Fitting a helical minibinder to an OsmC family protein

A lone tyrosine, with a lysine as its neighbor, offers the only aromatic ring in a largely helical site on an OsmC family protein from Bacteroidota. The rest of this target surface mixes aliphatic and polar side chains, with more positive charges than negative ones. The starting design is an acidic minibinder of 66 residues that meets the site with two helices. All structures and binding effects described here come from computation, and none has been measured.

The target sequence is MKINLERINDKYLFELTNKNGHKILLDRKYSEDYNVKGPSPMELLLMGVAGCSSIDIISILEKQKLQAKSYKMEVFGDRESEPGSPFSKIHVELQIDGDIPPDRIIRAAHLSFDKYCSVSKNLEKTSEIAHSIILNGKKIKIA

The starting binder sequence is GEEEIATLREIEDILEAELDELLEAIDELEKSGDGDDEEREELEEIYFAAIEAAMAVDDEIERLLQ

Folding the sequences together gives this model.
């Protein structure tokens, strides 16, 4: 697996490209008047958690013949203010609507975060990763 | 290669059929109420083990497609 980065302005706007030619922008605010044109590197890590875990969860639900009517996720990261600090805590809130039994979504999320989500497995070495589930508008117990 | 992926997709079809059979067995136990908690839990563990096997096949297909 290989990616390339190119600096495309005279500040911190970067274009990253994979071998297939897919492109994303990363940016950093350097003044109050500057509007960023992409997420920060730390935000990209949270986006990775969201994407990786969701691939697992959707795959596990579909193998059970379960379909979500809507599927959304919010990911929150906490950092100490010291320079270079990793996330101390990452919280993933899954917001899912559909005719899905609570035990099936609970187990799908556990399988992803405990075993199959490679991004989470990388980050959990330095970060506490937790999740919660809102099913059809109601927070459900997962422990 | 193409032969390896074709073999893995055949395994995928077998696992899908097994998952369908297991889901049916679990649904029958829930509808009838005849199974005890231990029997239901055992079937569910087998069902999720088969799901994990299907995930492993999907991961290998993805790896070969890269």
């Amino acid at each position: 697996m290989k990616i390339n980065l190119e600096r495309i302005n005279d500040k911190y706007l970067f274009e990253l490209t994979n071998k297939n030619g897919h492109k994303i922008l990363l940016d950093r605010k350097y003044s109050e008047d500057y509007n960023v044109k992409g997420p920060s590197p730390m935000e990209l890590l949270l986006m990775g958690v969201a994407g990786c875990s969701s691939i697992d969860i959707i795959s596990i639900l579909e193998k059970q013949k379960l379909q979500a009517k809507s599927y959304k996720m919010e990911v929150f990261g906490d950092r100490e203010s010291e320079p270079g600090s990793p996330f101390s805590k990452i919280h993933v809130e899954l917001q899912i609507d559909g005719d899905i039994p609570p035990d099936r979504i609970i187990r799908a999320a556990h399988l992803s975060f405990d075993k199959y989500c490679s991004v989470s497995k990388n980050l959990e070495k330095t970060s506490e990763i937790a999740h919660s589930i809102i099913l059809n508008g109601k927070k459900i117990k997962i422990a | 290669g193409e032969e390896e992926i074709a073999t893995l997709r055949e395994i995928e079809d077998i696992l899908e059929a097994e998952l369908d059979e297991l889901l049916e067995a679990i649904d029958e136990l829930e509808k009838s109420g005849d199974g005890d908690d231990e029997e239901r839990e055992e079937l569910e563990e087998i069902y999720f083990a088969a799901i994990e096997a299907a995930m492993a096949v999907d991961d290998e297909i993805e790896r070969l497609l890269q």

In the starting complex, the binder's second helix supplies most of the interface. Its Tyr47, Phe48, Ile51 and Met55 cover a patch that includes the target's Ile60, Gln64 and Leu111, while its Glu52 reaches the target's Lys115 and Tyr116. Binder Asp58 pairs with target Lys63, and Glu16 and Asp20 of the first helix pair with target Lys65. Every edit is made in the binder, and each mutant is built on the running best and compared with it.

The first mutant changes phenylalanine 48 to tryptophan and alanine 54 to serine, and is more likely to bind than the starting design, by the model. Phe48 lies against the target's Gln64, Arg104, Arg107 and Leu111, and the larger indole keeps these partners while extending to Ile60. A broad ring plausibly suits a surface made of aliphatic groups and arginine side chains. Ser54 retains the alanine's packing against target Lys63 and adds a hydrogen bond to it, and binder Glu44 gains a salt bridge with target Arg104. The credit cannot be divided between the edits, and both are carried forward in the new running best.

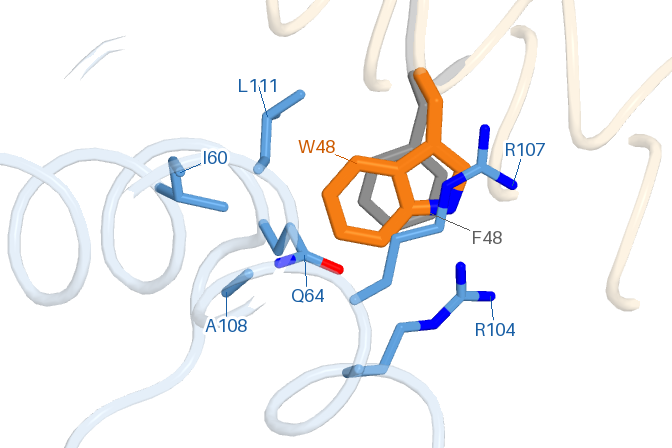
Phenylalanine 48 to tryptophan, with the old side chain in gray, the new one in orange, and the target's Ile60, Gln64, Arg104, Arg107, Ala108 and Leu111 in blue. Each close-up shows one of several predicted models, with close polar atoms joined by dashes; the text goes by what most predictions agree on, which may be fewer bonds.

Changing glutamate 52 to phenylalanine together with aspartate 58 to glutamine gives a mutant that the model finds less likely to bind. Glu52 packs against the target's Leu111 and Tyr116, forms a salt bridge with Lys115 and accepts a hydrogen bond from Tyr116. Asp58 forms a salt bridge with target Lys63. The mutant has no reliable predicted placement, so its contacts are unknown, but both edits take a negative charge away from a lysine, and either could be responsible.

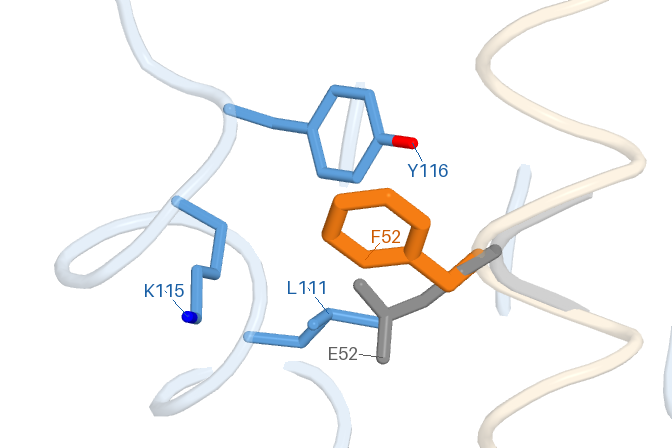
Glutamate 52 to phenylalanine, beside the target's Leu111, Lys115 and Tyr116.

With glutamate 52 to phenylalanine as its only edit, the binder is again less likely to bind, by the model, and its position on the target remains uncertain. This substitution is therefore harmful even with Asp58 in place. A phenyl ring might seem a natural partner for the target's Leu111 and Tyr116, but it can supply neither the salt bridge nor the hydrogen bond of the glutamate.

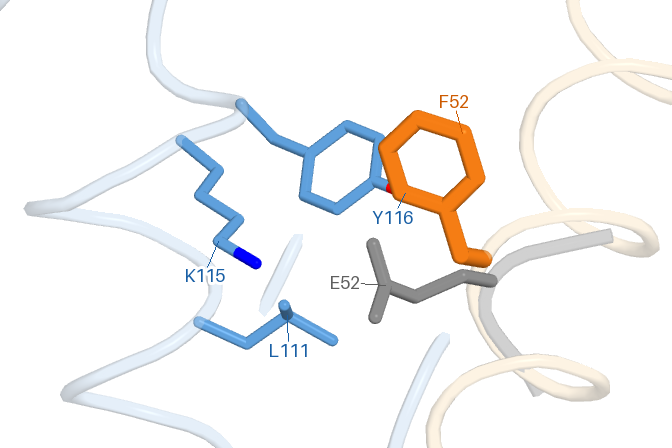
Glutamate 52 to phenylalanine as a single edit, with target residues Leu111, Lys115 and Tyr116.

The next mutant combines aspartate 20 to proline with glutamate 52 to tyrosine, and the model rates it less likely to bind. In the running best, Asp20 only grazes target Lys65, but it lies within the first helix, where proline removes a backbone hydrogen bond donor and tends to cause a kink. Tyrosine has a hydroxyl group to offer at position 52, yet no charge for target Lys115. No dependable complex emerges, and the two possible costs cannot be separated.

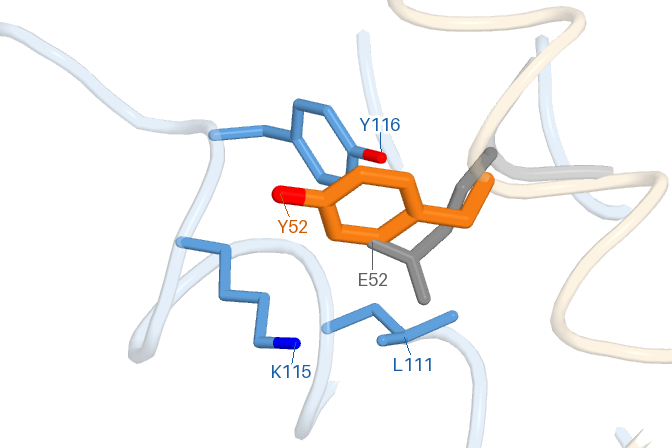
Glutamate 52 to tyrosine, near Leu111, Lys115 and Tyr116 of the target.

Glutamate 16 to proline, paired with aspartate 58 to histidine, also leaves the binder less likely to bind, by the model. The original residues form salt bridges with the target's Lys65 and Lys63, respectively. Proline may distort the first helix, and a mostly neutral histidine is a poor substitute for a carboxylate beside lysine. These explanations rest on chemistry alone, since the mutant cannot be placed with confidence.

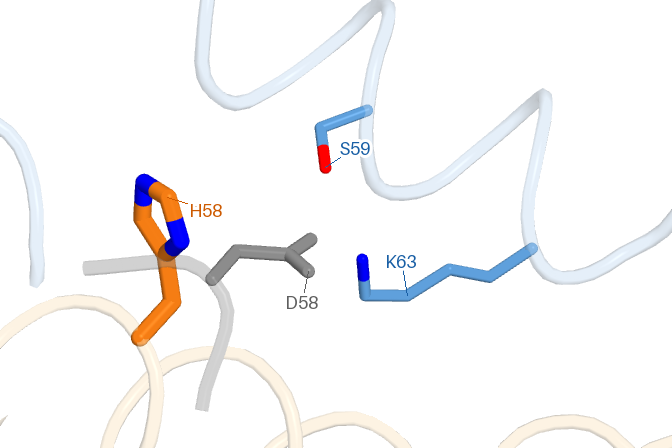
Aspartate 58 to histidine, with the target's Ser59 and Lys63.

A mutant carrying only glutamate 52 to leucine is less likely to bind in the model's estimate, and it too lacks a settled position. Leucine favors helices and is much closer to glutamate in size than the aromatic residues are. Bulk alone is thus an unlikely explanation for the losses here, and the missing interactions with the target's Lys115 and Tyr116 are a more plausible one.

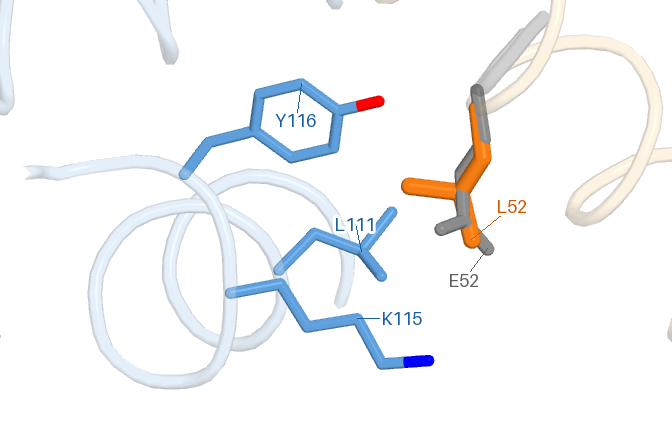
Glutamate 52 to leucine, facing target residues Leu111, Lys115 and Tyr116.

When glutamate 45 to leucine accompanies isoleucine 51 to leucine, the mutant is less likely to bind, by the model. In the running best, Glu45 forms a salt bridge with target Arg107 and Ile51 rests on target Ile60. The first edit removes a charge, while the second moves the branch point of a hydrophobic side chain, which can matter in a close fit. The predicted arrangement is too uncertain to show which change counts.

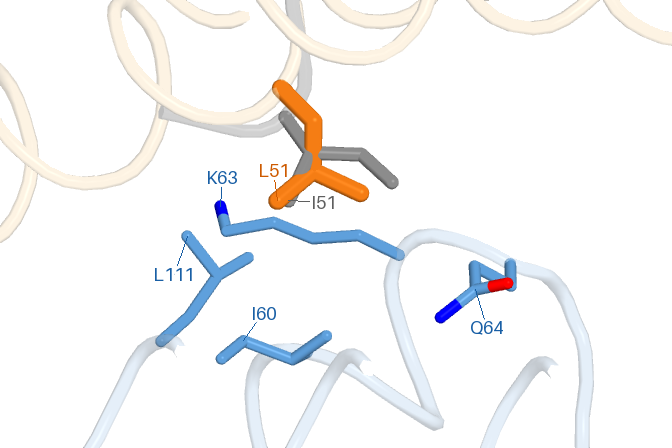
Isoleucine 51 to leucine, among the target's Ile60, Lys63, Gln64 and Leu111.

Methionine 55 to glutamate makes the binder less likely to bind, according to the model. The flexible, nonpolar methionine fits against the target's Asp56, Ile60, Lys63 and Tyr116. Although the mutant yields no trustworthy structure, a carboxylate here would probably have to shed water beside an isoleucine and approach the like charge of the target's aspartate. The nearby lysine apparently does not compensate.

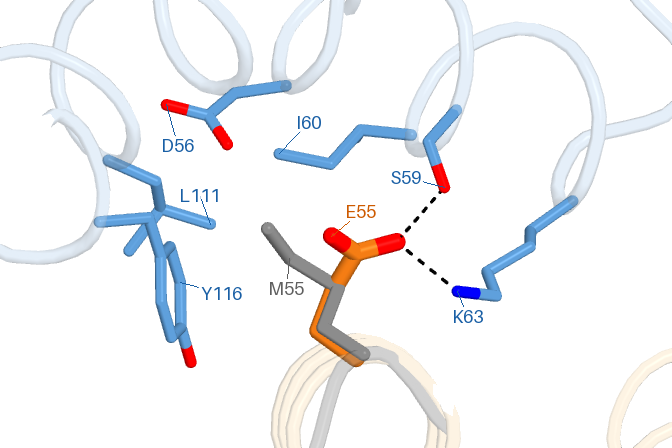
Methionine 55 to glutamate, surrounded by the target's Asp56, Ser59, Ile60, Lys63, Leu111 and Tyr116.

The mutant with glutamate 12 to asparagine is about as likely to bind as the running best, by the model. Glu12, in the first helix, makes only glancing contact with target Lys63, and the asparagine makes no lasting contact with the target. Little seems to be lost, perhaps because binder Ser54 and Asp58 already engage that lysine. The edit is not kept.

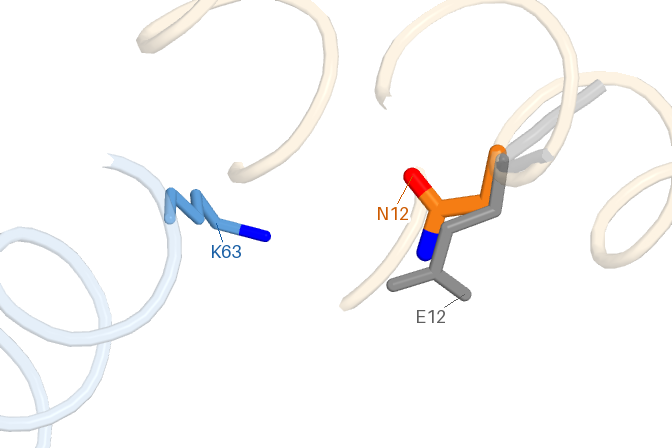
Glutamate 12 to asparagine, shown with target Lys63.

Glutamate 21 to arginine likewise leaves the modelled likelihood of binding essentially unchanged. Neither side chain at this position in the first helix is in regular contact with the target. Even a charge reversal is tolerated here, which suggests that the placement of the binder's acidic residues matters more than a small shift in net charge. The running best retains its glutamate.

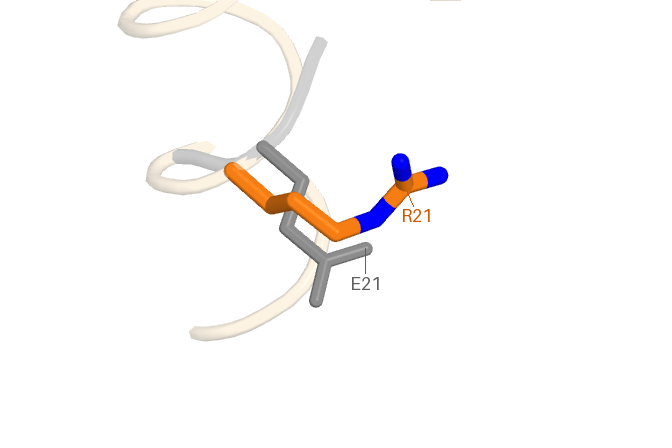
Glutamate 21 to arginine, with no target residue close enough to be drawn.

Combining glutamate 52 to tyrosine with serine 54 to tryptophan produces a mutant that is far less likely to bind, by the model. The edits remove the carboxylate that serves the target's Lys115 and Tyr116 and the hydroxyl that bonds to its Lys63. The loss exceeds that of the earlier mutant containing Tyr52, hinting that a large ring fits poorly at position 54. That remains an inference, since the tryptophan is not tested alone and no credible binding geometry is obtained.

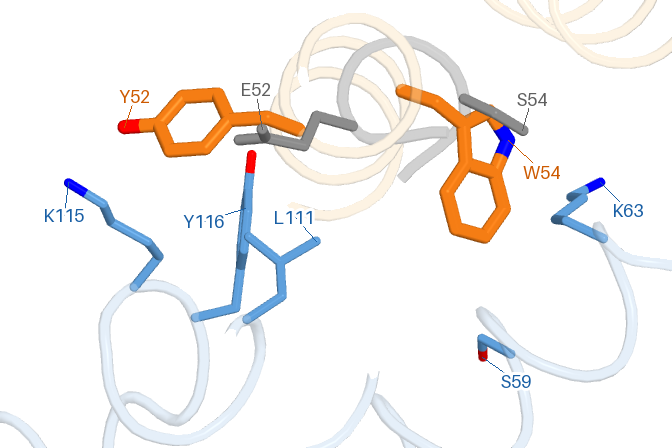
Glutamate 52 to tyrosine and serine 54 to tryptophan, with the target's Ser59, Lys63, Leu111, Lys115 and Tyr116.

After leucine 23 to tyrosine, the model finds the binder neither appreciably more nor less likely to bind. Leu23 sits in the first helix and just brushes the target's Gln64 and Arg104. The tyrosine establishes no consistent contact, so its extra surface appears to go unused, and the leucine stays.

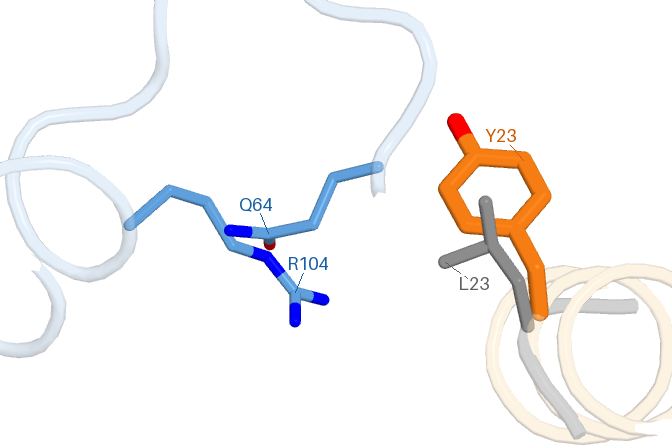
Leucine 23 to tyrosine, near the target's Gln64 and Arg104.

A mutant with leucine 23 to isoleucine and glutamate 52 to serine is less likely to bind, by the model, and its docking is ambiguous. Position 23 has only marginal contacts and has just tolerated a tyrosine, so suspicion falls mainly on position 52, although the isoleucine may contribute. Serine is polar, but it is uncharged and probably too short to reach the target's Lys115 and Tyr116 as glutamate does.

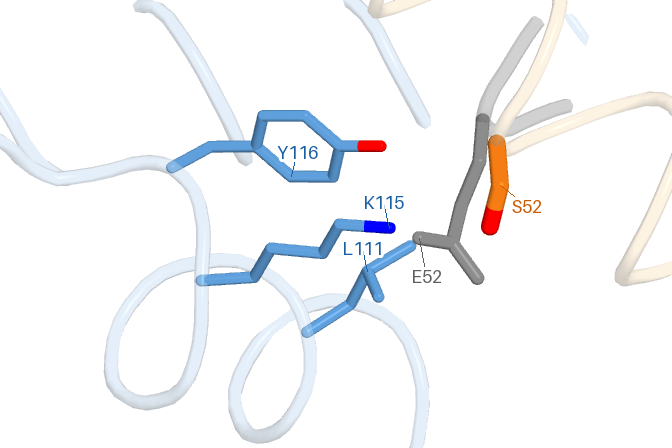
Glutamate 52 to serine, opposite Leu111, Lys115 and Tyr116 of the target.

The single edit isoleucine 51 to tryptophan leaves the binder far less likely to bind, in the model's assessment. Ile51 packs against target Ile60 in the middle of the interface, between binder Trp48 and Met55 on the same helical face. The mutant cannot be positioned reliably. A reasonable reading is that the indole finds no room and prevents the helix from seating against the target.

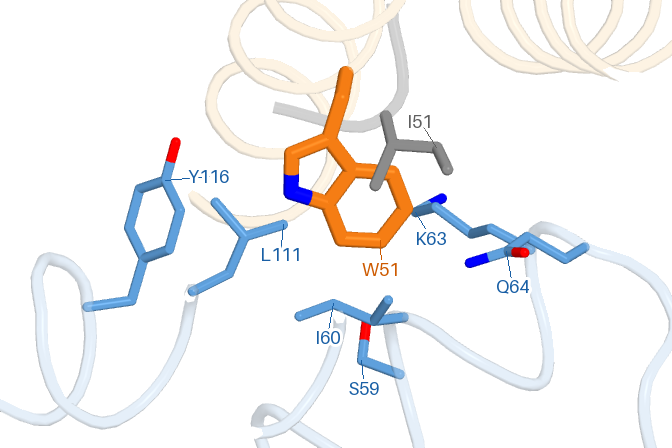
Isoleucine 51 to tryptophan, with target residues Ser59, Ile60, Lys63, Gln64, Leu111 and Tyr116.

With tyrosine 47 to leucine, the mutant is far more likely to bind, by the model. The tyrosine packs against target Gln64, whereas the leucine makes only light contact with Gln64 and Arg104. Meanwhile, binder Leu23 now packs against Gln64. The smaller side chain may let the two binder helices settle more closely around this glutamine, although the contacts alone do not account for so large a gain. This mutant becomes the running best.

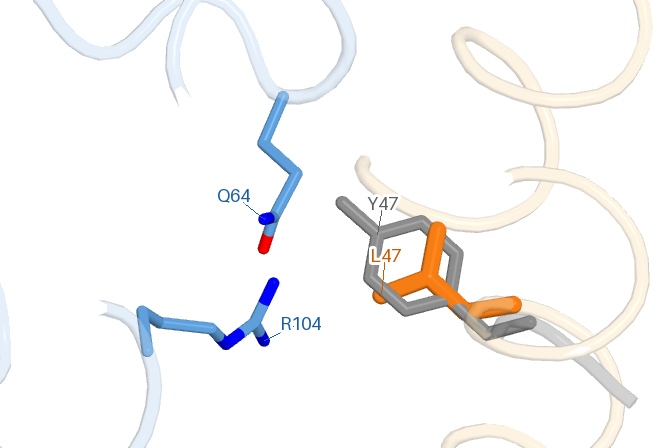
Tyrosine 47 to leucine, beside the target's Gln64 and Arg104.

Aspartate 59 to glutamate gives a mutant that the model considers about equally likely to bind. Both side chains, in the second helix, lie at the very limit of contact with target Tyr116. The added methylene preserves the charge and brings no new interaction, so the edit is not carried forward.

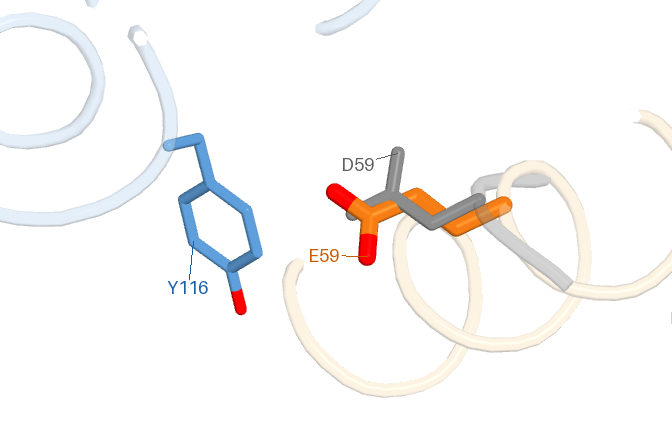
Aspartate 59 to glutamate, shown with target Tyr116.

Changing alanine 56 to aspartate makes the binder more likely to bind, by the model. The alanine has no persistent contact with the target, but the aspartate forms a salt bridge with target Lys115 and both packs against and hydrogen bonds to target Tyr116. Binder Glu52, a helical turn away, adjusts. It keeps its salt bridge, gains packing against Lys115, and exchanges its earlier hydrogen bond to Tyr116 for one involving the backbone. The gain plausibly comes from two carboxylates sharing this lysine and tyrosine, and the edit is kept.

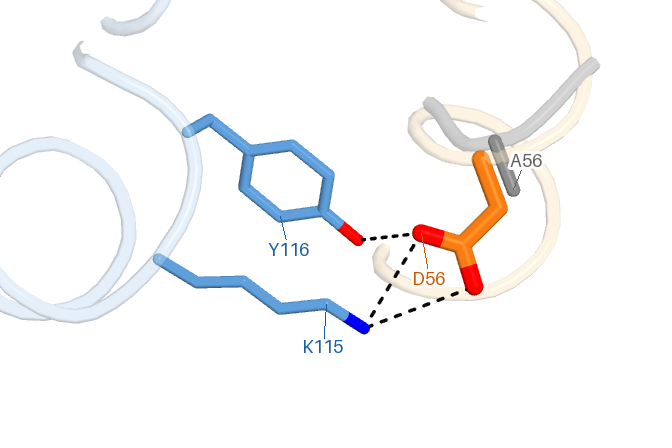
Alanine 56 to aspartate, facing the target's Lys115 and Tyr116.

This last mutant is the best design overall, carrying Leu47, Trp48, Ser54 and Asp56 as its changes from the start. By the model, it is far more likely to bind than the starting design, and its interface is predicted with confidence.

The final binder sequence is GEEEIATLREIEDILEAELDELLEAIDELEKSGDGDDEEREELEEILWAAIEASMDVDDEIERLLQ

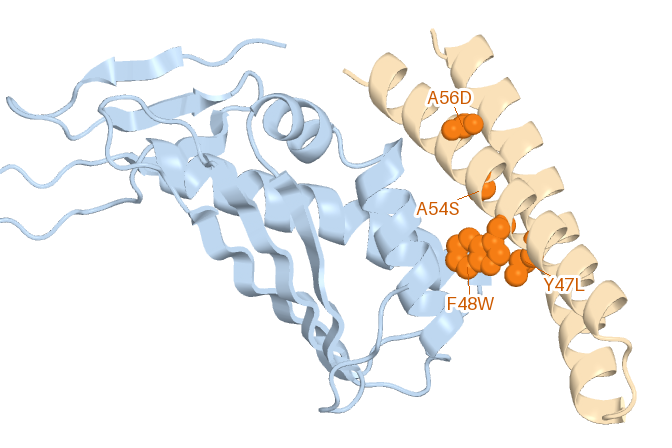
The whole final complex, with the target in pale blue, the binder in pale orange, and the side chains that differ from the start as orange spheres.

For this target, the predictions favor a helix with a well-fitted nonpolar center and acidic flanks. The center consists of binder Trp48, spread across the target's Ile60, Gln64, Arg104, Arg107, Ala108 and Leu111, a compact isoleucine at position 51 against Ile60 and Gln64, and a methionine at position 55 between Ile60 and Tyr116. Leucine is strongly preferred to tyrosine at position 47, with binder Leu23 packing against Gln64. A small side chain, here serine, appears to suit position 54 beside target Lys63, although the support for it and for Trp48 comes from their joint introduction.

Among the acidic residues, the evidence is clearest for binder Glu52 and Asp56, which engage the target's Lys115 and Tyr116. The binder's Asp58, Glu45, Glu44 and Asp20 pair with the target's Lys63, Arg107, Arg104 and Lys65, respectively, but their individual worth is untested, and Glu44 also lies near the like charge of target Asp103. Binder Glu12 reaches Lys63 in the final complex, though it appears dispensable when tested earlier. The predictions argue against an uncharged residue at position 52, a bulky ring at 51 and a carboxylate at 55. With less certainty, they also discourage a large side chain at 54 and proline within the first helix.